Designing a minibinder against a CopG family regulator

The surface this binder covers is largely helical, with exposed nonpolar side chains bordered by charged ones. It belongs to the target, a CopG family transcriptional regulator from Betaproteobacteria.

Target sequence: MRRTSPVSIYLDPEMKAYLQQIAGSRRMTLSDFCVHLMVKGLVSDELEQGVERIKDVFNGIASDAVLREVLAVRYLLERHIKGEIRTPATVGYDANQYAERELAKRAECKPST

Starting binder, 83 residues: MSEKSKAVLREVIRRSERILELLKEAYPGEEVEVSEEERRVVESYLTAEPSPESIFEFTVGAATKPEFRKAFPRFIEKLKEML

A model of the two together, with the target as the first chain:
């Protein structure tokens, strides 16, 4: 049995009701759902710092091939969130074009020999 | 799930599998001791319903952090289950 420590927080009645509704729809207790959100927030903050430092993130990625695919995934997810995917048939090509433009920008920022 | 959403998810899965192959080439035989906290963080992604944000977060994590990289095959299988 896992040991936990209680924490008390103040919530607006509307916020509490909203969180209870979502937790219920996911078959989770309110407490479990809140812990899930806190953990996700901690990881997201750490990864956002890495993404915000584009130069450092790119240097930490093993190869340009990996970076190209990560950028393509970023494109797919950003366009999906914004509802801007026009045709499913070209989505892969469009993601590749985005990735190549971002890699070209990275090359322009490096000093030449 | 809408047809557009399925097309995006299929392409994300395809590229994630390519990323996994490239990472196996970049980190052959990688052995990493994962702390309890790191394992718990990774498991929180694997137990939650994926979202565009969490999918990208895991993908960057796999490319840059050993504990996410180790779990990336499991995350890919979770995405495939959504289709």
């Amino acid at each position: 049995m896992r040991r936990t420590s209680p924490v008390s927080i103040y919530l607006d009645p509307e916020m509490k009701a909203y969180l209870q509704q979502i937790a219920g729809s996911r078959r989770m207790t309110l407490s479990d759902f809140c812990v899930h959100l806190m953990v996700k927030g901690l990881v997201s903050d750490e990864l956002e710092q890495g993404v915000e430092r584009i130069k450092d993130v790119f240097n930490g990625i093993a190869s340009d091939a990996v970076l190209r695919e990560v950028l393509a995934v970023r494109y797919l997810l950003e366009r999906h969130i914004k509802g801007e995917i026009r045709t499913p048939a070209t989505v892969g090509y469009d993601a590749n074009q985005y990735a190549e433009r971002e890699l070209a920008k990275r090359a322009e920022c490096k000093p030449s020999t | 799930m809408s047809e557009k959403s399925k097309a995006v998810l299929r392409e994300v899965i395809r590229r994630s599998e390519r990323i996994l192959e490239l990472l196996k080439e970049a980190y052959p035989g990688e052995e990493v001791e994962v702390s309890e906290e790191e394992r718990r963080v990774v498991e929180s992604y694997l137990t939650a319903e994926p979202s565009p944000e969490s999918i990208f977060e895991f993908t960057v994590g796999a490319a840059t952090k050993p504990e996410f990289r180790k779990a990336f095959p499991r995350f890919i299988e979770k995405l495939k289950e959504m289709l």

At the start, the binder's first helix runs along target V66, E69, V73 and L76, while its third meets target L47, R74 and L77. Every structure and binding outcome here comes from computation, and none has been measured. Each variant is built from the running best and compared with it.

Weaker or stronger: the binder with E to F at position 11 and V to N at position 12?

Prediction: Much weaker. Binder E11 lies against target L76 and G92, and binder V12 against target L76 and L77. The variant cannot be placed reliably, so its contacts are unknown. A bulky ring may crowd the site, or a polar amide may suit the leucines poorly.

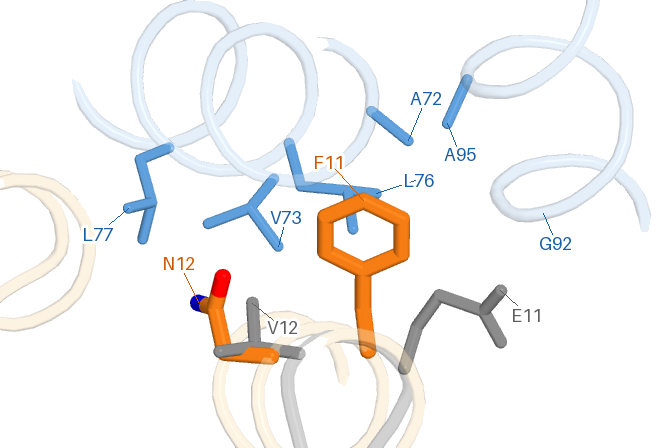
Positions 11 (E to F) and 12 (V to N) near target L76, L77 and G92, with the variant laid onto the earlier pose, old side chains gray, new ones orange and target residues blue. Here and below, any dashes link polar atoms that lie close in one sampled model; the text counts only contacts that most of the models share.

In what direction, if any, would E to K at position 53 and A to V at position 63 move binding?

Prediction: Upward. Both third-helix residues initially only graze the target. Now binder K53 forms a salt bridge with target E46, and the larger V63 rests against target I54 and V66. Either the charge pairing or the added nonpolar surface could be responsible. Both substitutions are carried forward.

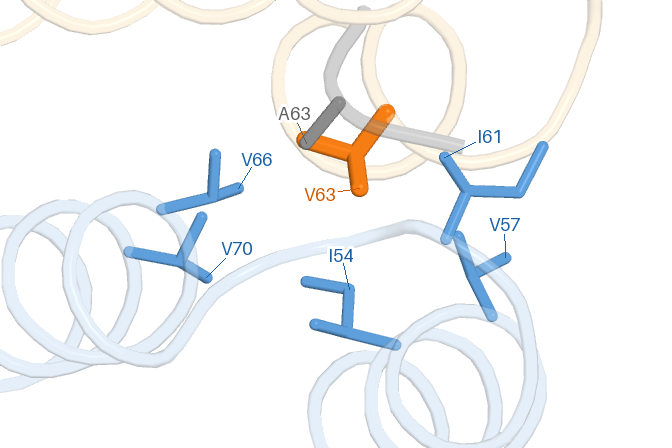
A to V at position 63, near target I54, V57 and V66.

What does V to I at position 41 do to binding?

Prediction: It leaves binding about the same. In this comparison neither side chain, on the binder's second helix, touches the target consistently, so the extra carbon seems to have little to act on. The running best stands.

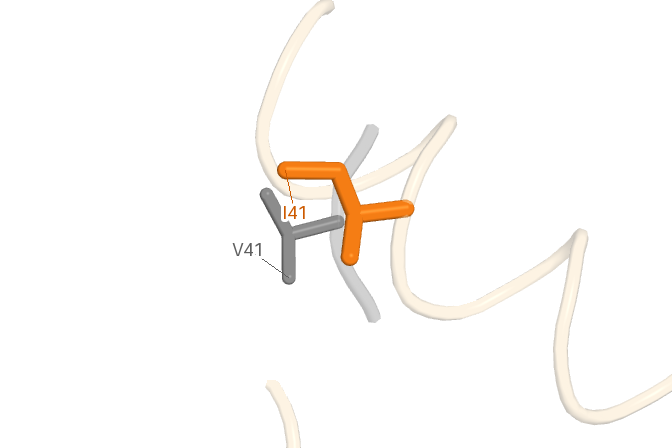
V to I at position 41, with no target residue close enough to draw.

Suppose we need a binder at least as good as the running best. Does a variant with K to V at position 4, A to K at position 7, R to H at position 15 and V to I at position 41 clear that bar?

Prediction: Yes, and surpasses it. Binder V4 stays against target P88 but gives up the hydrogen bond to the backbone of I85. Binder K7 extends beyond target P88 to A89 and V91. Binder H15 keeps target A72 and V73, trades arginine's salt bridge with E69 for a hydrogen bond, and loses the bonds to G92 and N96. Binder I41 still makes no lasting contact. Since it changed little alone, the gain probably comes from the first helix. All four are carried forward.

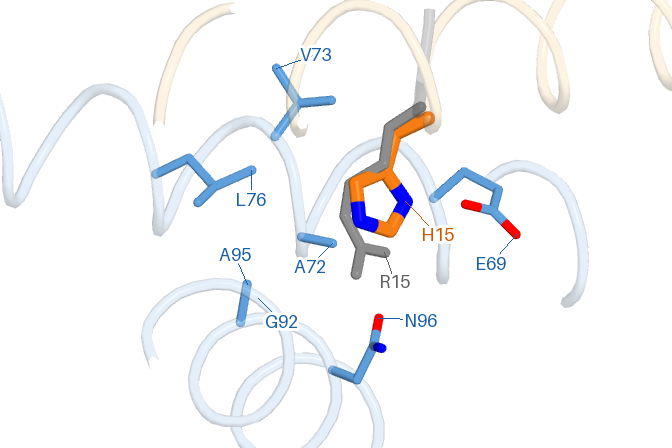
R to H at position 15, near target E69, A72, V73 and N96.

Should we expect T to V at position 64 to leave binding intact, or change it?

Prediction: Change it, for the better. Both side chains, on the third helix, touch target I54 and V57. Valine replaces threonine's hydroxyl with a methyl group, which likely suits those nonpolar neighbors. Elsewhere, binder A26 reaches target F58 and binder E37 and I41 reach target V39, while binder K53 loses its salt bridge with target E46. V64 is carried forward.

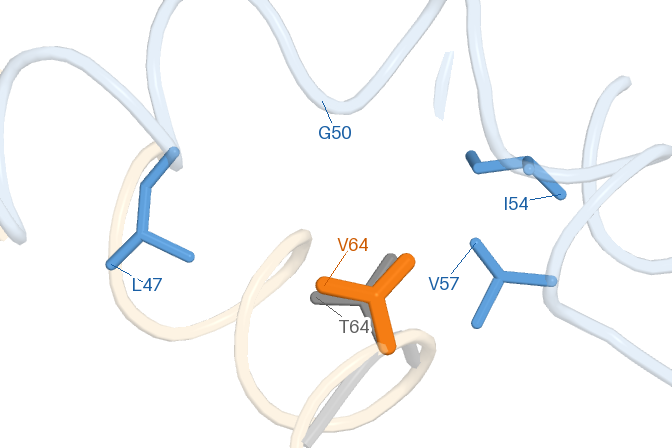
T to V at position 64, near target I54 and V57, with the old binder laid onto the new pose.

Is the binder with K to L at position 65 weaker or stronger?

Prediction: Weaker. Binder K65, in the loop after the third helix, forms a salt bridge with target E46 and leans on L47. Leucine cannot pair with that charge and meets target V35 instead, as the binder shifts and loses contacts with target F58. The salt bridge may help hold the binder in place.

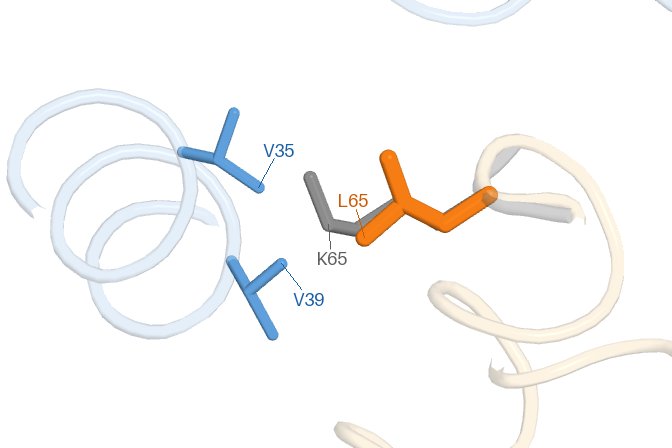
K to L at position 65, near target V35 and V39, with the old binder laid onto the new pose.

Which way, if any, would E to A at position 11 and H to V at position 15 move binding?

Prediction: Steeply downward. Binder E11 covers target L76 and G92, and binder H15 hydrogen-bonds to target E69 beside A72 and V73. No dependable arrangement emerges for the variant. Alanine has less reach and valine's side chain cannot hydrogen-bond, so either could contribute.

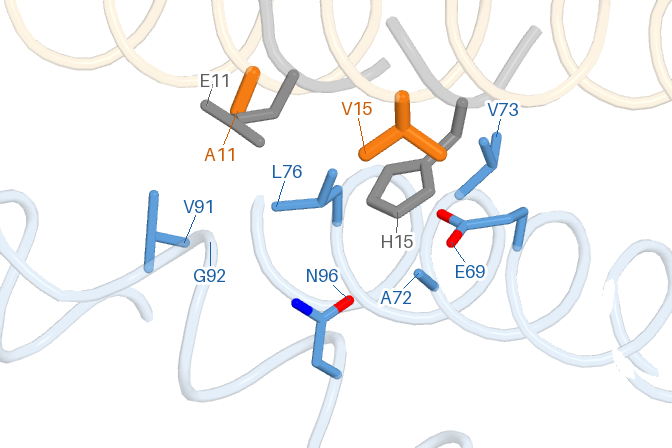
H to V at position 15 and E to A at position 11, near target E69, V73 and L76.

How do S to E at position 44 and E to Y at position 57 affect binding?

Prediction: They impair it. Binder position 44 exchanges a hydrogen bond to target K40 for a salt bridge with it and a hydrogen bond to H36. Binder Y57 removes a like-charge pairing with target E48 and adds contact with V51, but loses the hydrogen bond to target S44. These exchanges look reasonable and do not clearly explain the drop, although contacts with target F58 and the salt bridge from binder K53 to target E48 also disappear.

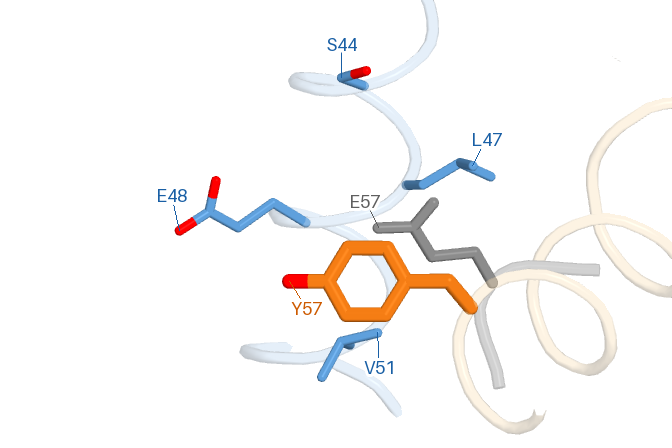
E to Y at position 57, near target S44, L47, E48 and V51.

Does a variant with R to Q at position 18, L to F at position 22, A to G at position 26 and V to A at position 64 at least match the running best?

Prediction: No, it falls far short. Binder Q18 still touches target E69 but lacks arginine's salt bridge. Binder F22 keeps target A65 and V66 and adds E69. The smaller binder G26 loses target F58, and binder A64 loses target I54 and V57. Lost charge pairing and lost nonpolar contact are both plausible causes.

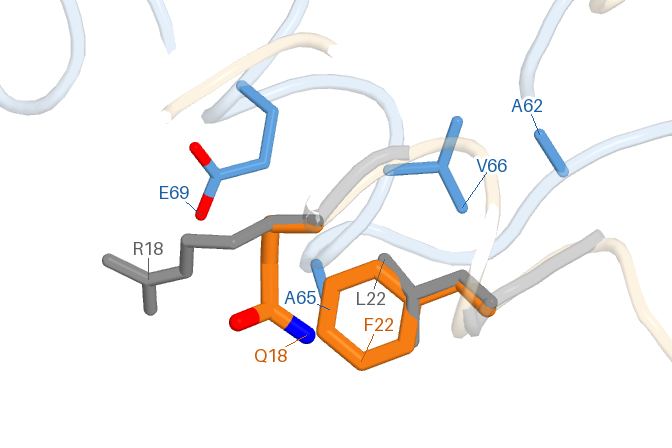
L to F at position 22 and R to Q at position 18, near target A65, V66 and E69.

Would I to N at position 19 and I to L at position 55 leave binding intact, or change it?

Prediction: Change it, greatly for the worse. Binder I19 sits against target E69 and V70, and binder I55 against target L77. The variant's placement is too uncertain to give contacts. Putting a polar amide beside target V70 is the more drastic chemical change, but the reshaped side chain at binder position 55 may also matter.

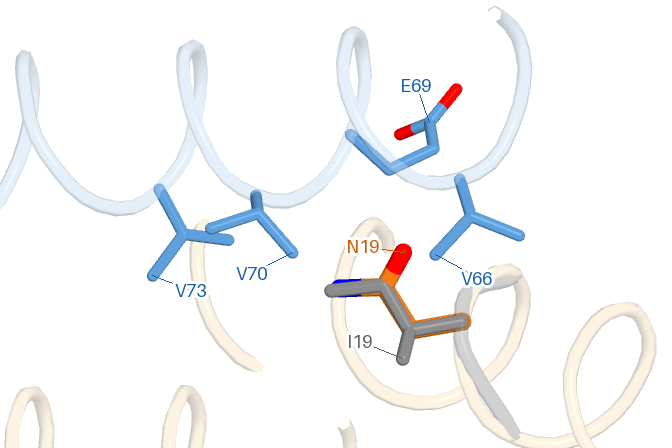
I to N at position 19, near target V66, E69, V70 and V73.

Weaker or stronger: the binder with L to G at position 22?

Prediction: Much weaker. Binder L22 covers target A65 and V66, whereas glycine only brushes V66. Nearby, binder A26 and Y27 lose target F58. Removing the side chain probably costs nonpolar burial, and glycine may also loosen the end of the first helix.

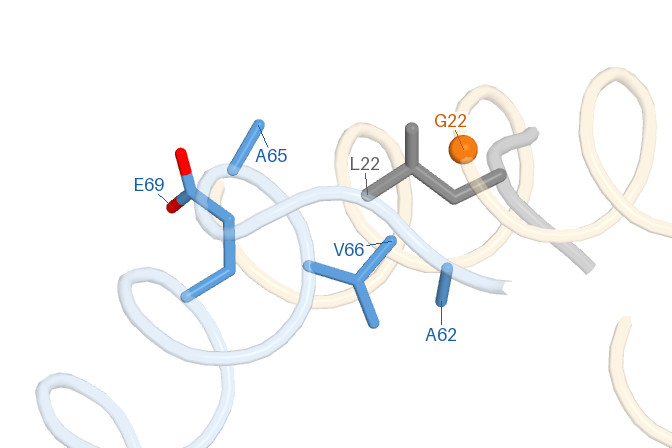
L to G at position 22, near target A62, A65 and V66.

In what direction would H to I at position 15 and E to H at position 57 move binding, if at all?

Prediction: Downward. Binder I15 touches target E69, A72 and V73 but cannot keep the hydrogen bond to E69. Binder H57 bonds to target E46 and abandons target S44, L47 and E48. Both positions have now featured in other unfavorable pairs, so the original polar contacts may matter, though neither is tested alone.

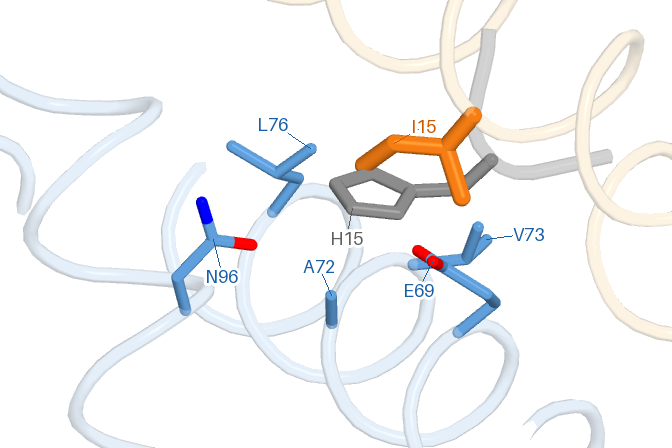
H to I at position 15, near target E69, A72 and V73.

What does V to S at position 4 do to binding?

Prediction: It impairs binding severely. Binder V4 rests against target I85 and P88, while serine keeps only P88. Binder S5 and V8 also lose their contacts with target H80. This target loop seems to favor nonpolar carbon, which valine and the stem of the original lysine supply better than serine.

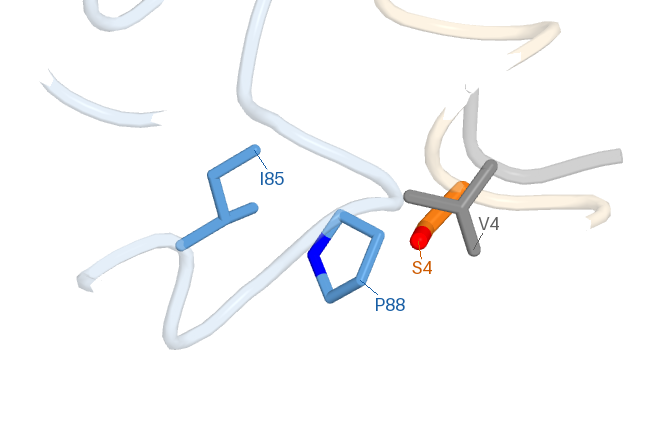
V to S at position 4, near target I85 and P88.

Is a variant with S to P at position 5, E to D at position 11, I to Q at position 41 and S to A at position 44 at least as good as the running best?

Prediction: No, it falls far below. Binder P5 touches target H80 without serine's hydrogen bond, and the shorter binder D11 keeps target L76 but loses G92. Binder I41 by now lies against target V39, K40 and V43, contacts that glutamine does not sustain. Binder A44 loses the hydrogen bond to target K40. The cost may be spread across both helices.

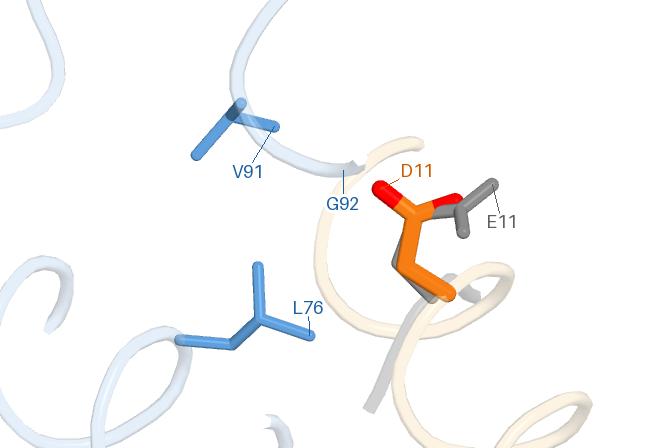
E to D at position 11, near target L76, V91 and G92.

Should we expect P to T at position 52 and K to E at position 53 to preserve binding, or change it?

Prediction: Change it, much for the worse. Binder T52 retains proline's contacts with target L77 and I81. Binder K53 hydrogen-bonds to target S44 and pairs with E48, whereas glutamate only skims target I81. The charge reversal is a likely cause, though losing proline at the start of the third helix could contribute.

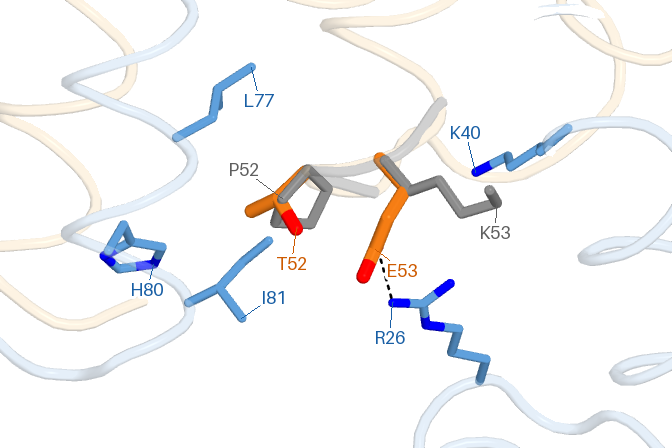
P to T at position 52 and K to E at position 53, near target K40, L77 and I81, with the old binder laid onto the new pose.

Is the binder weaker or stronger with S to Q at position 5, K to T at position 53, F to L at position 56 and F to G at position 68?

Prediction: Much weaker. Binder Q5 touches target H80 without the hydrogen bond, and binder T53 loses the polar links to target S44 and E48. Binder L56 keeps target R74 but exchanges V51 for L47. Binder G68, on the fourth helix, loses the ring that covered target V43 and L47. The binder shifts, plausibly because several supports go at once.

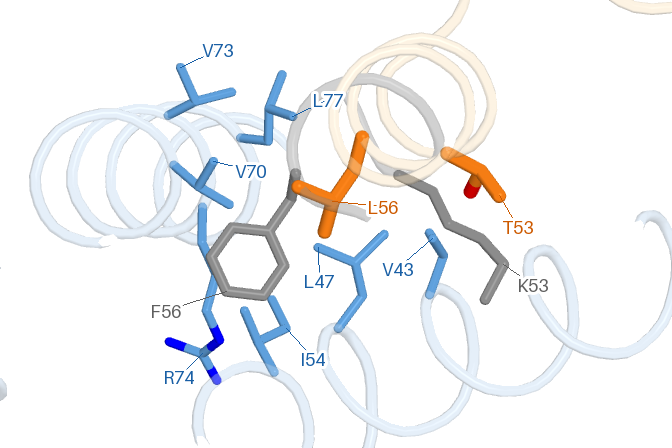
F to L at position 56 and K to T at position 53, near target V43, L47 and R74.

The best design overall is the one reached with T to V at position 64. It also carries V4, K7, H15, I41, K53 and V63, and is predicted to bind far better than the start, with a confidently modelled interface.

Final binder: MSEVSKKVLREVIRHSERILELLKEAYPGEEVEVSEEERRIVESYLTAEPSPKSIFEFTVGAVVKPEFRKAFPRFIEKLKEML

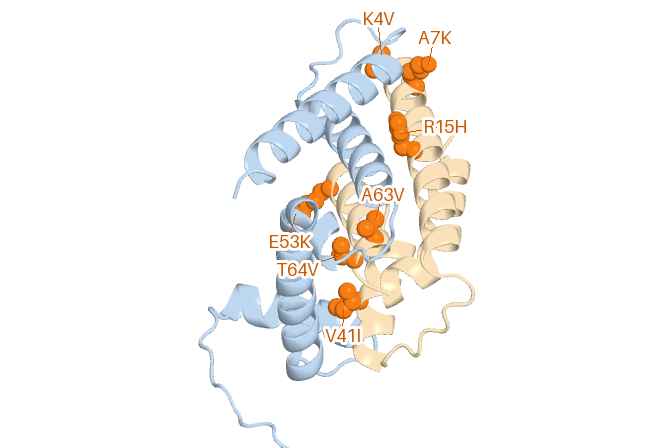
The whole final complex, with the target pale blue, the binder pale orange and side chains that differ from the start as orange spheres.

What, then, does this target want? The predictions favor nonpolar binder side chains on its nonpolar patches: V4 at target I85 and P88, L22 at target A65 and V66, and V64 at target I54 and V57. They also favor K65 beside target E46. Each of these is supported by a single substitution.

With less certainty, because the substitutions came in groups, they favor nonpolar binder V12, I19, V63, F56 and F68, and positive charge at binder positions 18 and 53, facing target E69 and E48. They also lean toward keeping binder E11 against target L76, and hydrogen-bonding side chains at binder positions 5, 15 and 57, facing target H80, E69 and S44. The changes to avoid are serine at binder position 4, glycine at 22, leucine at 65, and probably polar or much smaller side chains on the other nonpolar patches.